# Changing a nanobody against an acyl carrier protein

The target was an acyl carrier protein from Acidobacteriota, possibly one domain of a longer chain. Proteins of this family carry intermediates in fatty acid synthesis.

Target sequence: MASQSDLVGFNSRDQHFESYDECVNMSEQRGPVDLSARVIQVIAHTQRIPAEQVQLDSTFEELKIDSLDGINIIFALENEFGINIPDEGVQNLRSVRQTVEGVKKLVEEKQAVPPGVA

Starting nanobody, 124 residues: QVQLQESGGGLVQAGGSLRLSCTVSGRSSNLYAMGWFRQAAGKGREFVAAMYARDGSTYHTDSVKGRFTISKDSAKNTMYLQMNSLKPEDTAVYYCAHIEEPPGGYGLVGKVNWGQGTQVTVSS

This is the structural model for those sequences.
């Protein structure tokens, strides 16, 4: 993971100089203080655009996000947050704010609901 | 409504090949793209490859580039995923997706019609 000889970084967005412990601990922060920022980062990374261009009030039309991009973003969000985003919810999303709100609700529901509830 | 029938899955040894087929029936005048997604046991569903309807351009996720090729036969309404040099990590249920334009041409995702999935198992 962290040795220079074992880490092959051909992604130019990732810097090679990193600290092990600092990269691992971001998910332990209390509450969703970074949830909006994490959603924005997933969208920006998937679209290969700067994160500052992705604002909470942005619509997907404004960002030129098409339906394939949208599916990819939804699955990236599912993987990032360990959630399942229902198809019906996906078809109603038109903005970054709606996406953040949907992800936040699903994350909170996952933490509150025992496994095995459909 | 659009219906999708997948076929071609099965058990194959590492290094082997499979070709998945997805036959489209029913009428759609608003197709945006068709694609393949997969879901390994206990994992989320992930993108594999897609083809845009407008110009036939294709995208493949990095882990399958050079090994998998998406193609179509419009006369048969069938999309294919040729999978070569298969690895145990490719083991998953593979889903065909028919992705419609959003209503009015805007929005995150139009309707997605999913196939039932076909199992691909790659043994070592």
């Amino acid at each position: 993971m962290a040795s220079q000889s074992d880490l092959v970084g051909f992604n130019s967005r990732d810097q090679h100089f990193e600290s092990y412990d600092e990269c691992v601990n971001m998910s332990e922060q209390r509450g969703p203080v970074d949830l909006s920022a994490r959603v924005i980062q997933v969208i920006a990374h998937t679209q290969r655009i700067p994160a500052e261009q992705v604002q909470l009030d942005s619509t997907f039309e404004e960002l030129k996000i098409d339906s394939l991009d949208g599916i990819n973003i939804i699955f990236a969000l599912e993987n990032e947050f360990g959630i399942n985003i229902p198809d019906e919810g996906v078809q109603n999303l038109r903005s970054v704010r709606q996406t953040v709100e949907g992800v936040k609700k699903l994350v909170e529901e996952k933490q509150a609901v025992p496994p095995g509830v459909a | 409504q659009v219906q999708l029938q997948e076929s071609g899955g099965g058990l194959v040894q590492a290094g082997g090949s499979l070709r998945l087929s997805c036959t489209v029936s029913g009428r759609s005048s608003n197709l945006y793209a068709m694609g393949w997604f997969r879901q390994a046991a206990g994992k989320g569903r992930e993108f594999v490859a897609a083809m845009y309807a407008r110009d036939g351009s294709t995208y493949h996720t990095d882990s399958v580039k050079g090994r998998f090729t998406i193609s179509k036969d419009s006369a048969k309404n069938t999309m294919y995923l040729q999978m070569n040099s298969l690895k145990p990590e490719d083991t998953a249920v593979y889903y065909c997706a028919h992705i419609e334009e959003p209503p009015g041409g805007y929005g995150l995702v139009g309707k997605v019609n999913w196939g039932q999935g076909t199992q691909v198992t790659v043994s070592s």

The site was largely helical. Hydrophobic target residues, including Leu68, Ile71 and Phe75, lay alongside polar Asp66 and Ser67 and a loop bearing Arg94. The nanobody met this surface with its framework and all three complementarity-determining regions (CDRs). Numbering is sequential along each chain and follows no antibody scheme.

Both the structures and the binding changes described here were computed, not measured in the lab. Each round altered the best design so far, called the parent.

## Round 1: Y106L and G107D

In the nanobody's CDR3, Tyr106 grazed target Arg94, and Gly107 grazed target Leu93 and Arg94. The pair of changes was predicted to be harmless but brought no gain, so the parent was kept. Leu106 packed against Arg94, while Asp107 formed a salt bridge with it and touched target Asn92. These added contacts did not translate into an advantage.

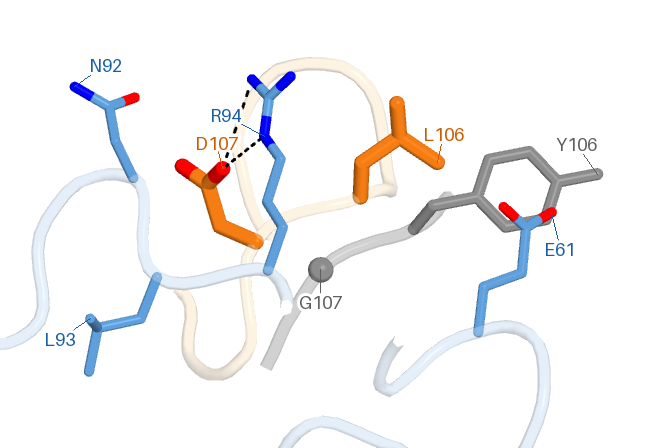
Y106L and G107D near target Glu61, Asn92, Leu93 and Arg94, with old side chains in gray, new ones in orange and target residues in blue. These views use one predicted model apiece and draw its polar contacts as dashes; the discussion ignores those that don't recur across predictions.

## Round 2: M34T and V109I

Met34 in CDR1 had no lasting target contact, whereas Val109 in CDR3 lay against target Gly70, Ile71 and Val90. The variant outperformed the parent in silico and replaced it. Thr34 made no lasting contact either, Ile109 kept the same partners, and the nanobody's Gly44 gained a backbone hydrogen bond to target Asn79. Isoleucine may have filled the hydrophobic patch better, but neither change was tested alone.

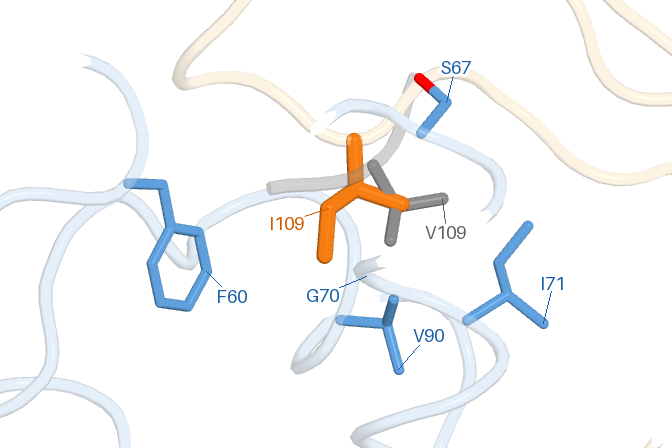
V109I beside target Gly70, Ile71 and Val90.

## Round 3: Y52W and Y106Q

Tyr52 in CDR2 hydrogen-bonded to target Asp66 and packed against Leu68. In this parent, Tyr106 rested on target Glu61, Lys64, Ile65 and Asp66. The predicted effect was strongly negative, and both changes were dropped. No reliable binding arrangement emerged. Losing either tyrosine's contacts could have been responsible.

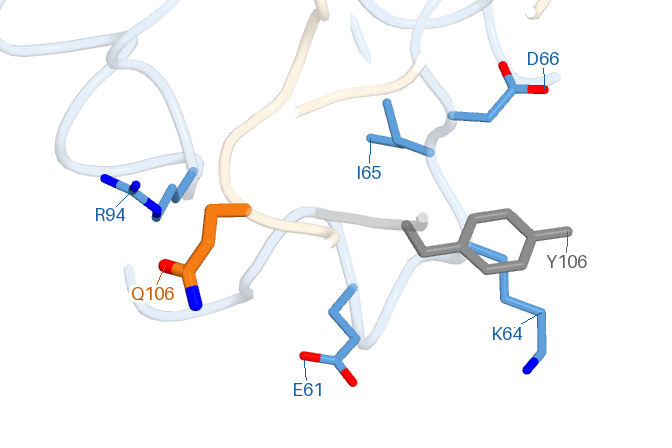
Y106Q, overlaid on the parent's pose, near target Glu61, Lys64, Ile65 and Asp66.

## Round 4: P102L

Pro102 in CDR3 only brushed target Ser67. Leucine here was predicted to be harmful and was not kept. It found no stable contact, the nanobody's Ile109 traded target Ile71 for Leu93, and the Gly44 hydrogen bond disappeared. Proline's ring restricts the backbone, so it may have helped shape the loop.

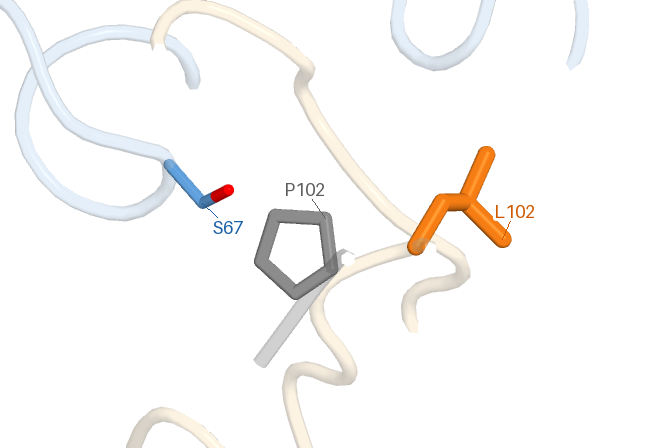
P102L near target Ser67.

## Round 5: I109F

Ile109 packed against target Gly70, Ile71 and Val90. The predicted effect of phenylalanine was neutral, and the parent stood. The ring kept Gly70 and Val90, left Ile71, and reached target Phe60, Ile65, Asp66 and Ser67. The patch apparently had room for a larger hydrophobic group without rewarding it.

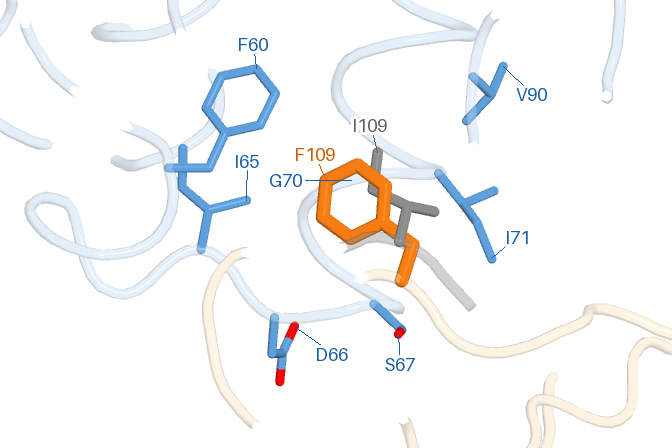
I109F among target Phe60, Ile65, Gly70, Ile71 and Val90.

## Round 6: I99W

Ile99 in CDR3 lay against target Ser67, Leu68 and Ile71. The tryptophan variant underperformed in silico and was discarded. Trp99 retained Leu68 and Ile71 and hydrogen-bonded to Ser67, but the nanobody lost Tyr32's packing on target Asp66 and the Gly44 hydrogen bond. The bulky ring probably disturbed the surrounding fit.

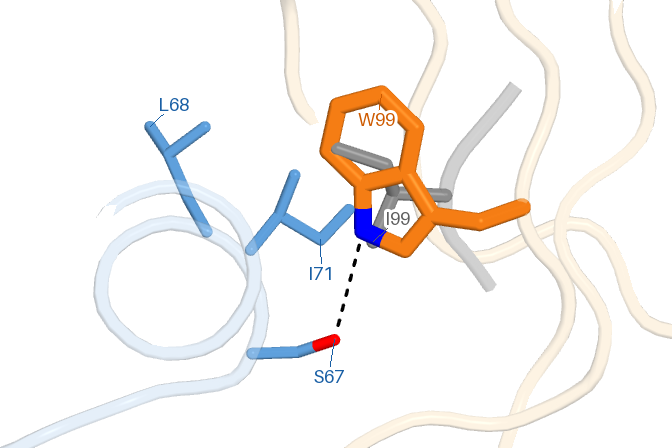
I99W beside target Ser67, Leu68 and Ile71.

## Round 7: Y32E

Tyr32 in CDR1 hydrogen-bonded to target Asp66 and packed against it and Ser67. Glutamate was predicted to be helpful, and this variant became the parent. Glu32 hydrogen-bonded to both the side chain and backbone of Ser67. Elsewhere, the nanobody's Ile109 reached target Phe60, and its Lys111 reached target Gln91. A carboxylate is a good hydrogen-bond acceptor, and the new bonds plausibly outweighed repulsion from nearby Asp66.

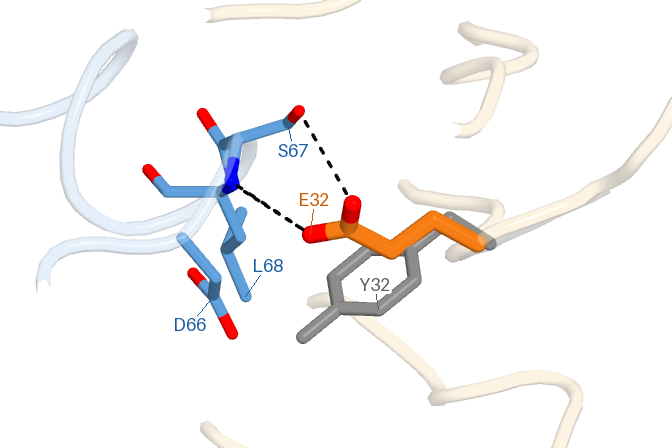
Y32E beside target Asp66, Ser67 and Leu68.

## Round 8: I99T

Ile99 now packed against target Leu68 and Ile71. Threonine was predicted to be very harmful and was rejected. Thr99 retained only Ile71, and the nanobody shifted on the target, giving up the contacts gained by Ile109 and Lys111 while forming others. A smaller, polar side chain probably covered this hydrophobic surface poorly.

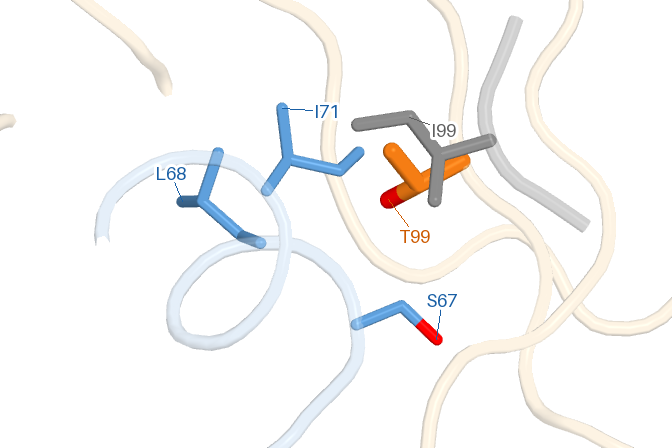
I99T near target Ser67, Leu68 and Ile71.

## Round 9: Y52V, I99V and G110N

Tyr52 bonded to target Asp66 and packed against it and Leu68, Ile99 touched target Leu68 and Ile71, and the backbone of Gly110 in CDR3 bonded to target Ser67. The triple variant underperformed badly in silico, leaving the parent in place. Its position on the target was too uncertain to interpret. Shrinking two side chains around Leu68 may have contributed, but no single change could be blamed.

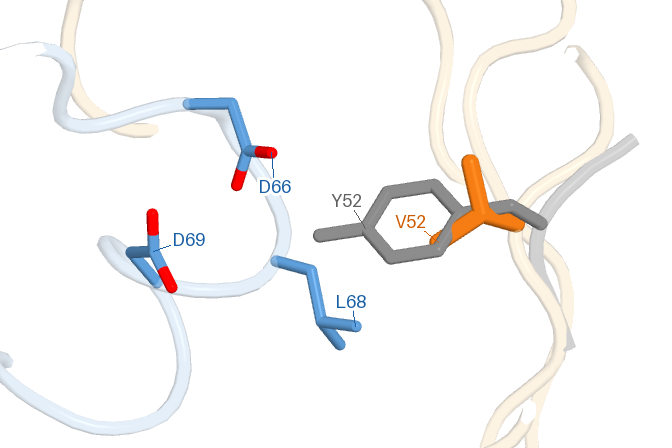
Y52V near target Asp66, Leu68 and Asp69.

## Round 10: L108V

Leu108 in CDR3 rested against target Arg94. The predicted effect of valine was positive, and the change was carried forward. Val108 kept that contact, and neighboring Gly107 gained a backbone-to-backbone hydrogen bond with target Ile65, although the nanobody's Lys111 left target Gln91. In this parent, a shorter side chain may have let the loop settle closer.

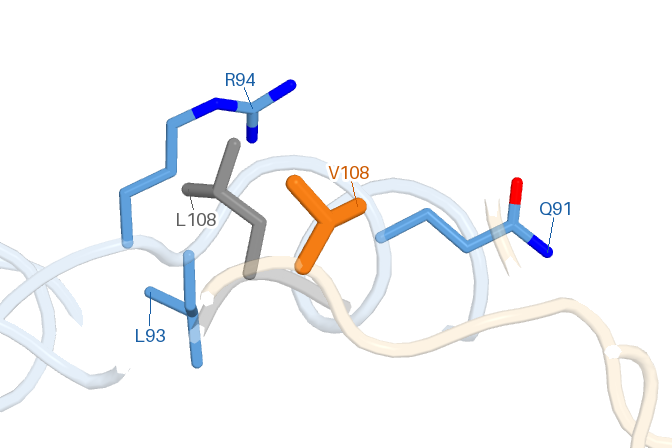
L108V near target Gln91, Leu93 and Arg94.

## Round 11: V108G, I109V and G110Q

Val108 touched target Arg94, Ile109 packed against target Phe60, Ser67, Gly70 and Val90, and Gly110 made a backbone bond to Ser67. Together, the three changes were predicted to be helpful and gave the next parent.

Gly108 formed a backbone-to-backbone bond with target Ile65. Val109 packed against target Gly70, Ile71 and Val90, and both its backbone and that of Gly107 bonded to Arg94. Gln110 preserved the bond to Ser67, though the nanobody's Glu32 lost one to that serine. The benefit may have come from closer backbone pairing, but it could not be assigned to one change.

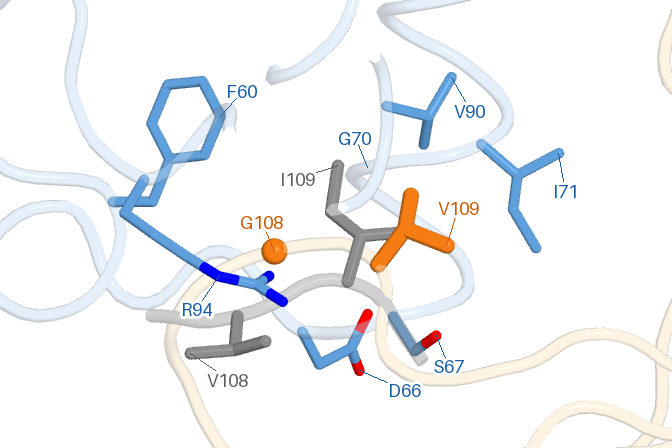
V108G and I109V near target Gly70, Ile71, Val90 and Arg94.

## Round 12: Y52T and G107D

Tyr52 still engaged target Asp66 and Leu68, while Gly107 made backbone bonds to target Ile65 and Arg94. The pair was predicted to be severely harmful and was dropped. No dependable model of the complex resulted. Asp107 had been tolerated in round 1, which cast suspicion on Thr52, although position 107 had since acquired backbone bonds that aspartate might disturb.

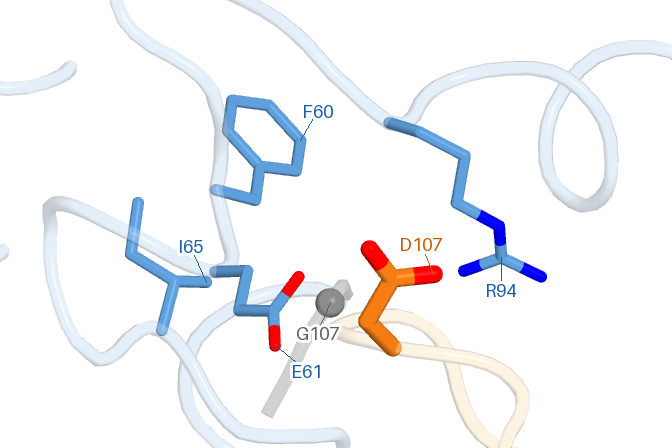
G107D, overlaid on the parent's pose, near target Phe60, Glu61, Ile65 and Arg94.

## Round 13: E32L and G108V

Glu32 packed against target Asp66 and Ser67 and bonded to the backbone of Ser67 and Leu68. Gly108 paired with the backbone of target Ile65. The variant underperformed by a wide margin in silico and was set aside.

Leu32 kept the packing but could not make the side-chain hydrogen bonds. Val108 left Ile65, bonding to Ser67 and touching target Asn92 and Arg94, while the nanobody's Phe47 and Ile99 lost target Leu68 and Ile71, respectively. Valine had served at 108 before, so losing glutamate was a plausible cause, though the loop rearrangement may also have mattered.

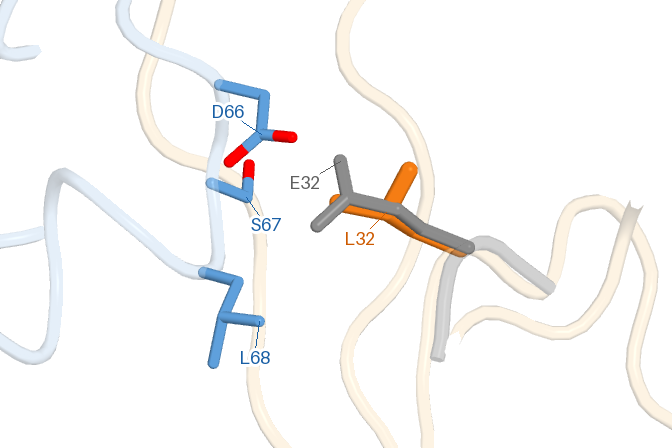
E32L beside target Asp66, Ser67 and Leu68.

## Round 14: Y52I

Here only Tyr52 changed, the residue that bonded to target Asp66 and packed against it and Leu68. The predicted effect was strongly negative, and the parent was retained. Ile52 lost Asp66 and merely skimmed Leu68, from which the nanobody's Glu32 and Ile99 also disengaged. Hydrophobicity alone apparently could not replace tyrosine's reach and hydroxyl group.

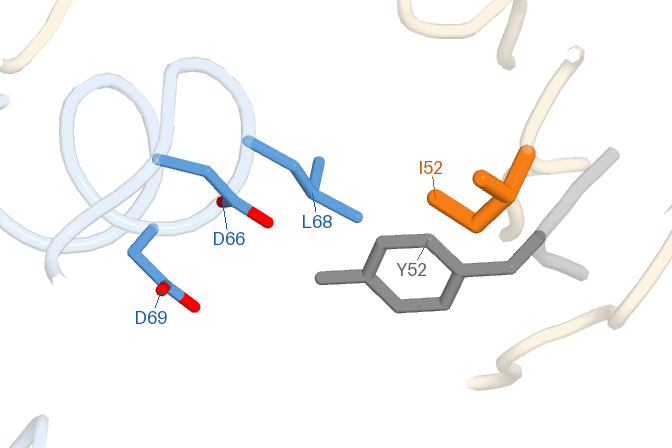
Y52I near target Asp66, Leu68 and Asp69.

## Round 15: Y52H

Tyr52, with the same contacts to target Asp66 and Leu68, was changed to histidine. This was predicted to be harmful, though less so than isoleucine, and was not adopted. His52 made only faint contact with either residue. Although aromatic and polar, it was probably too short to reproduce tyrosine's hydrogen bond and packing.

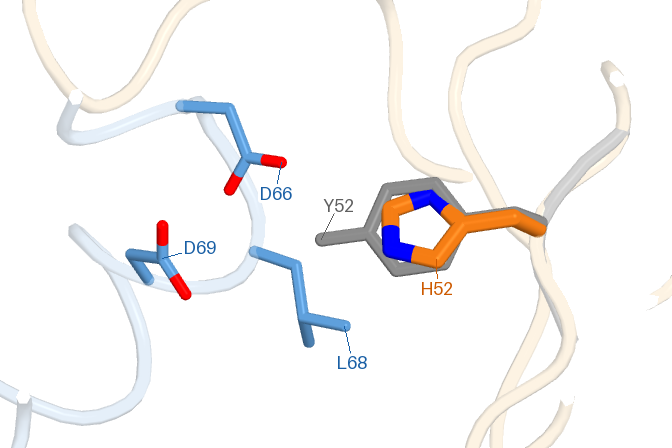
Y52H near target Asp66, Leu68 and Asp69.

## The final design and what the target favors

The best design came from round 11. It carried Y32E, M34T, L108G and G110Q, with position 109 back at valine. It far outperformed the starting nanobody in silico, and its interface was predicted with confidence.

Final sequence: QVQLQESGGGLVQAGGSLRLSCTVSGRSSNLEATGWFRQAAGKGREFVAAMYARDGSTYHTDSVKGRFTISKDSAKNTMYLQMNSLKPEDTAVYYCAHIEEPPGGYGGVQKVNWGQGTQVTVSS

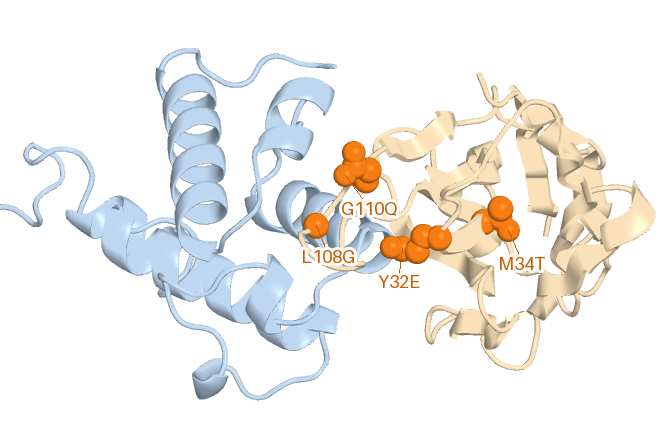
The final complex, with the target in pale blue, the nanobody in pale orange and side chains that differ from the start as orange spheres.

The predictions favor hydrophobic cover for target Leu68, Ile71 and Phe75. The nanobody's Phe37, Arg45, Phe47, Ala50, Val112 and Trp114 supplied much of it, although none was varied. Position 99 did best with isoleucine, a medium-sized nonpolar side chain. Position 109, over target Gly70 and Val90, accepted valine, isoleucine or phenylalanine.

At the polar edge, the predictions favor tyrosine at nanobody position 52, spanning target Asp66 and Leu68, and glutamate at 32, accepting hydrogen bonds around target Ser67. In CDR3, they favor proline at 102 and small residues at 107 and 108, where the backbone bonded to target Ile65 and Arg94. They argue against replacing Tyr52 or Pro102, placing a bulky or small polar residue at 99, and assuming that extra contacts alone will improve a design.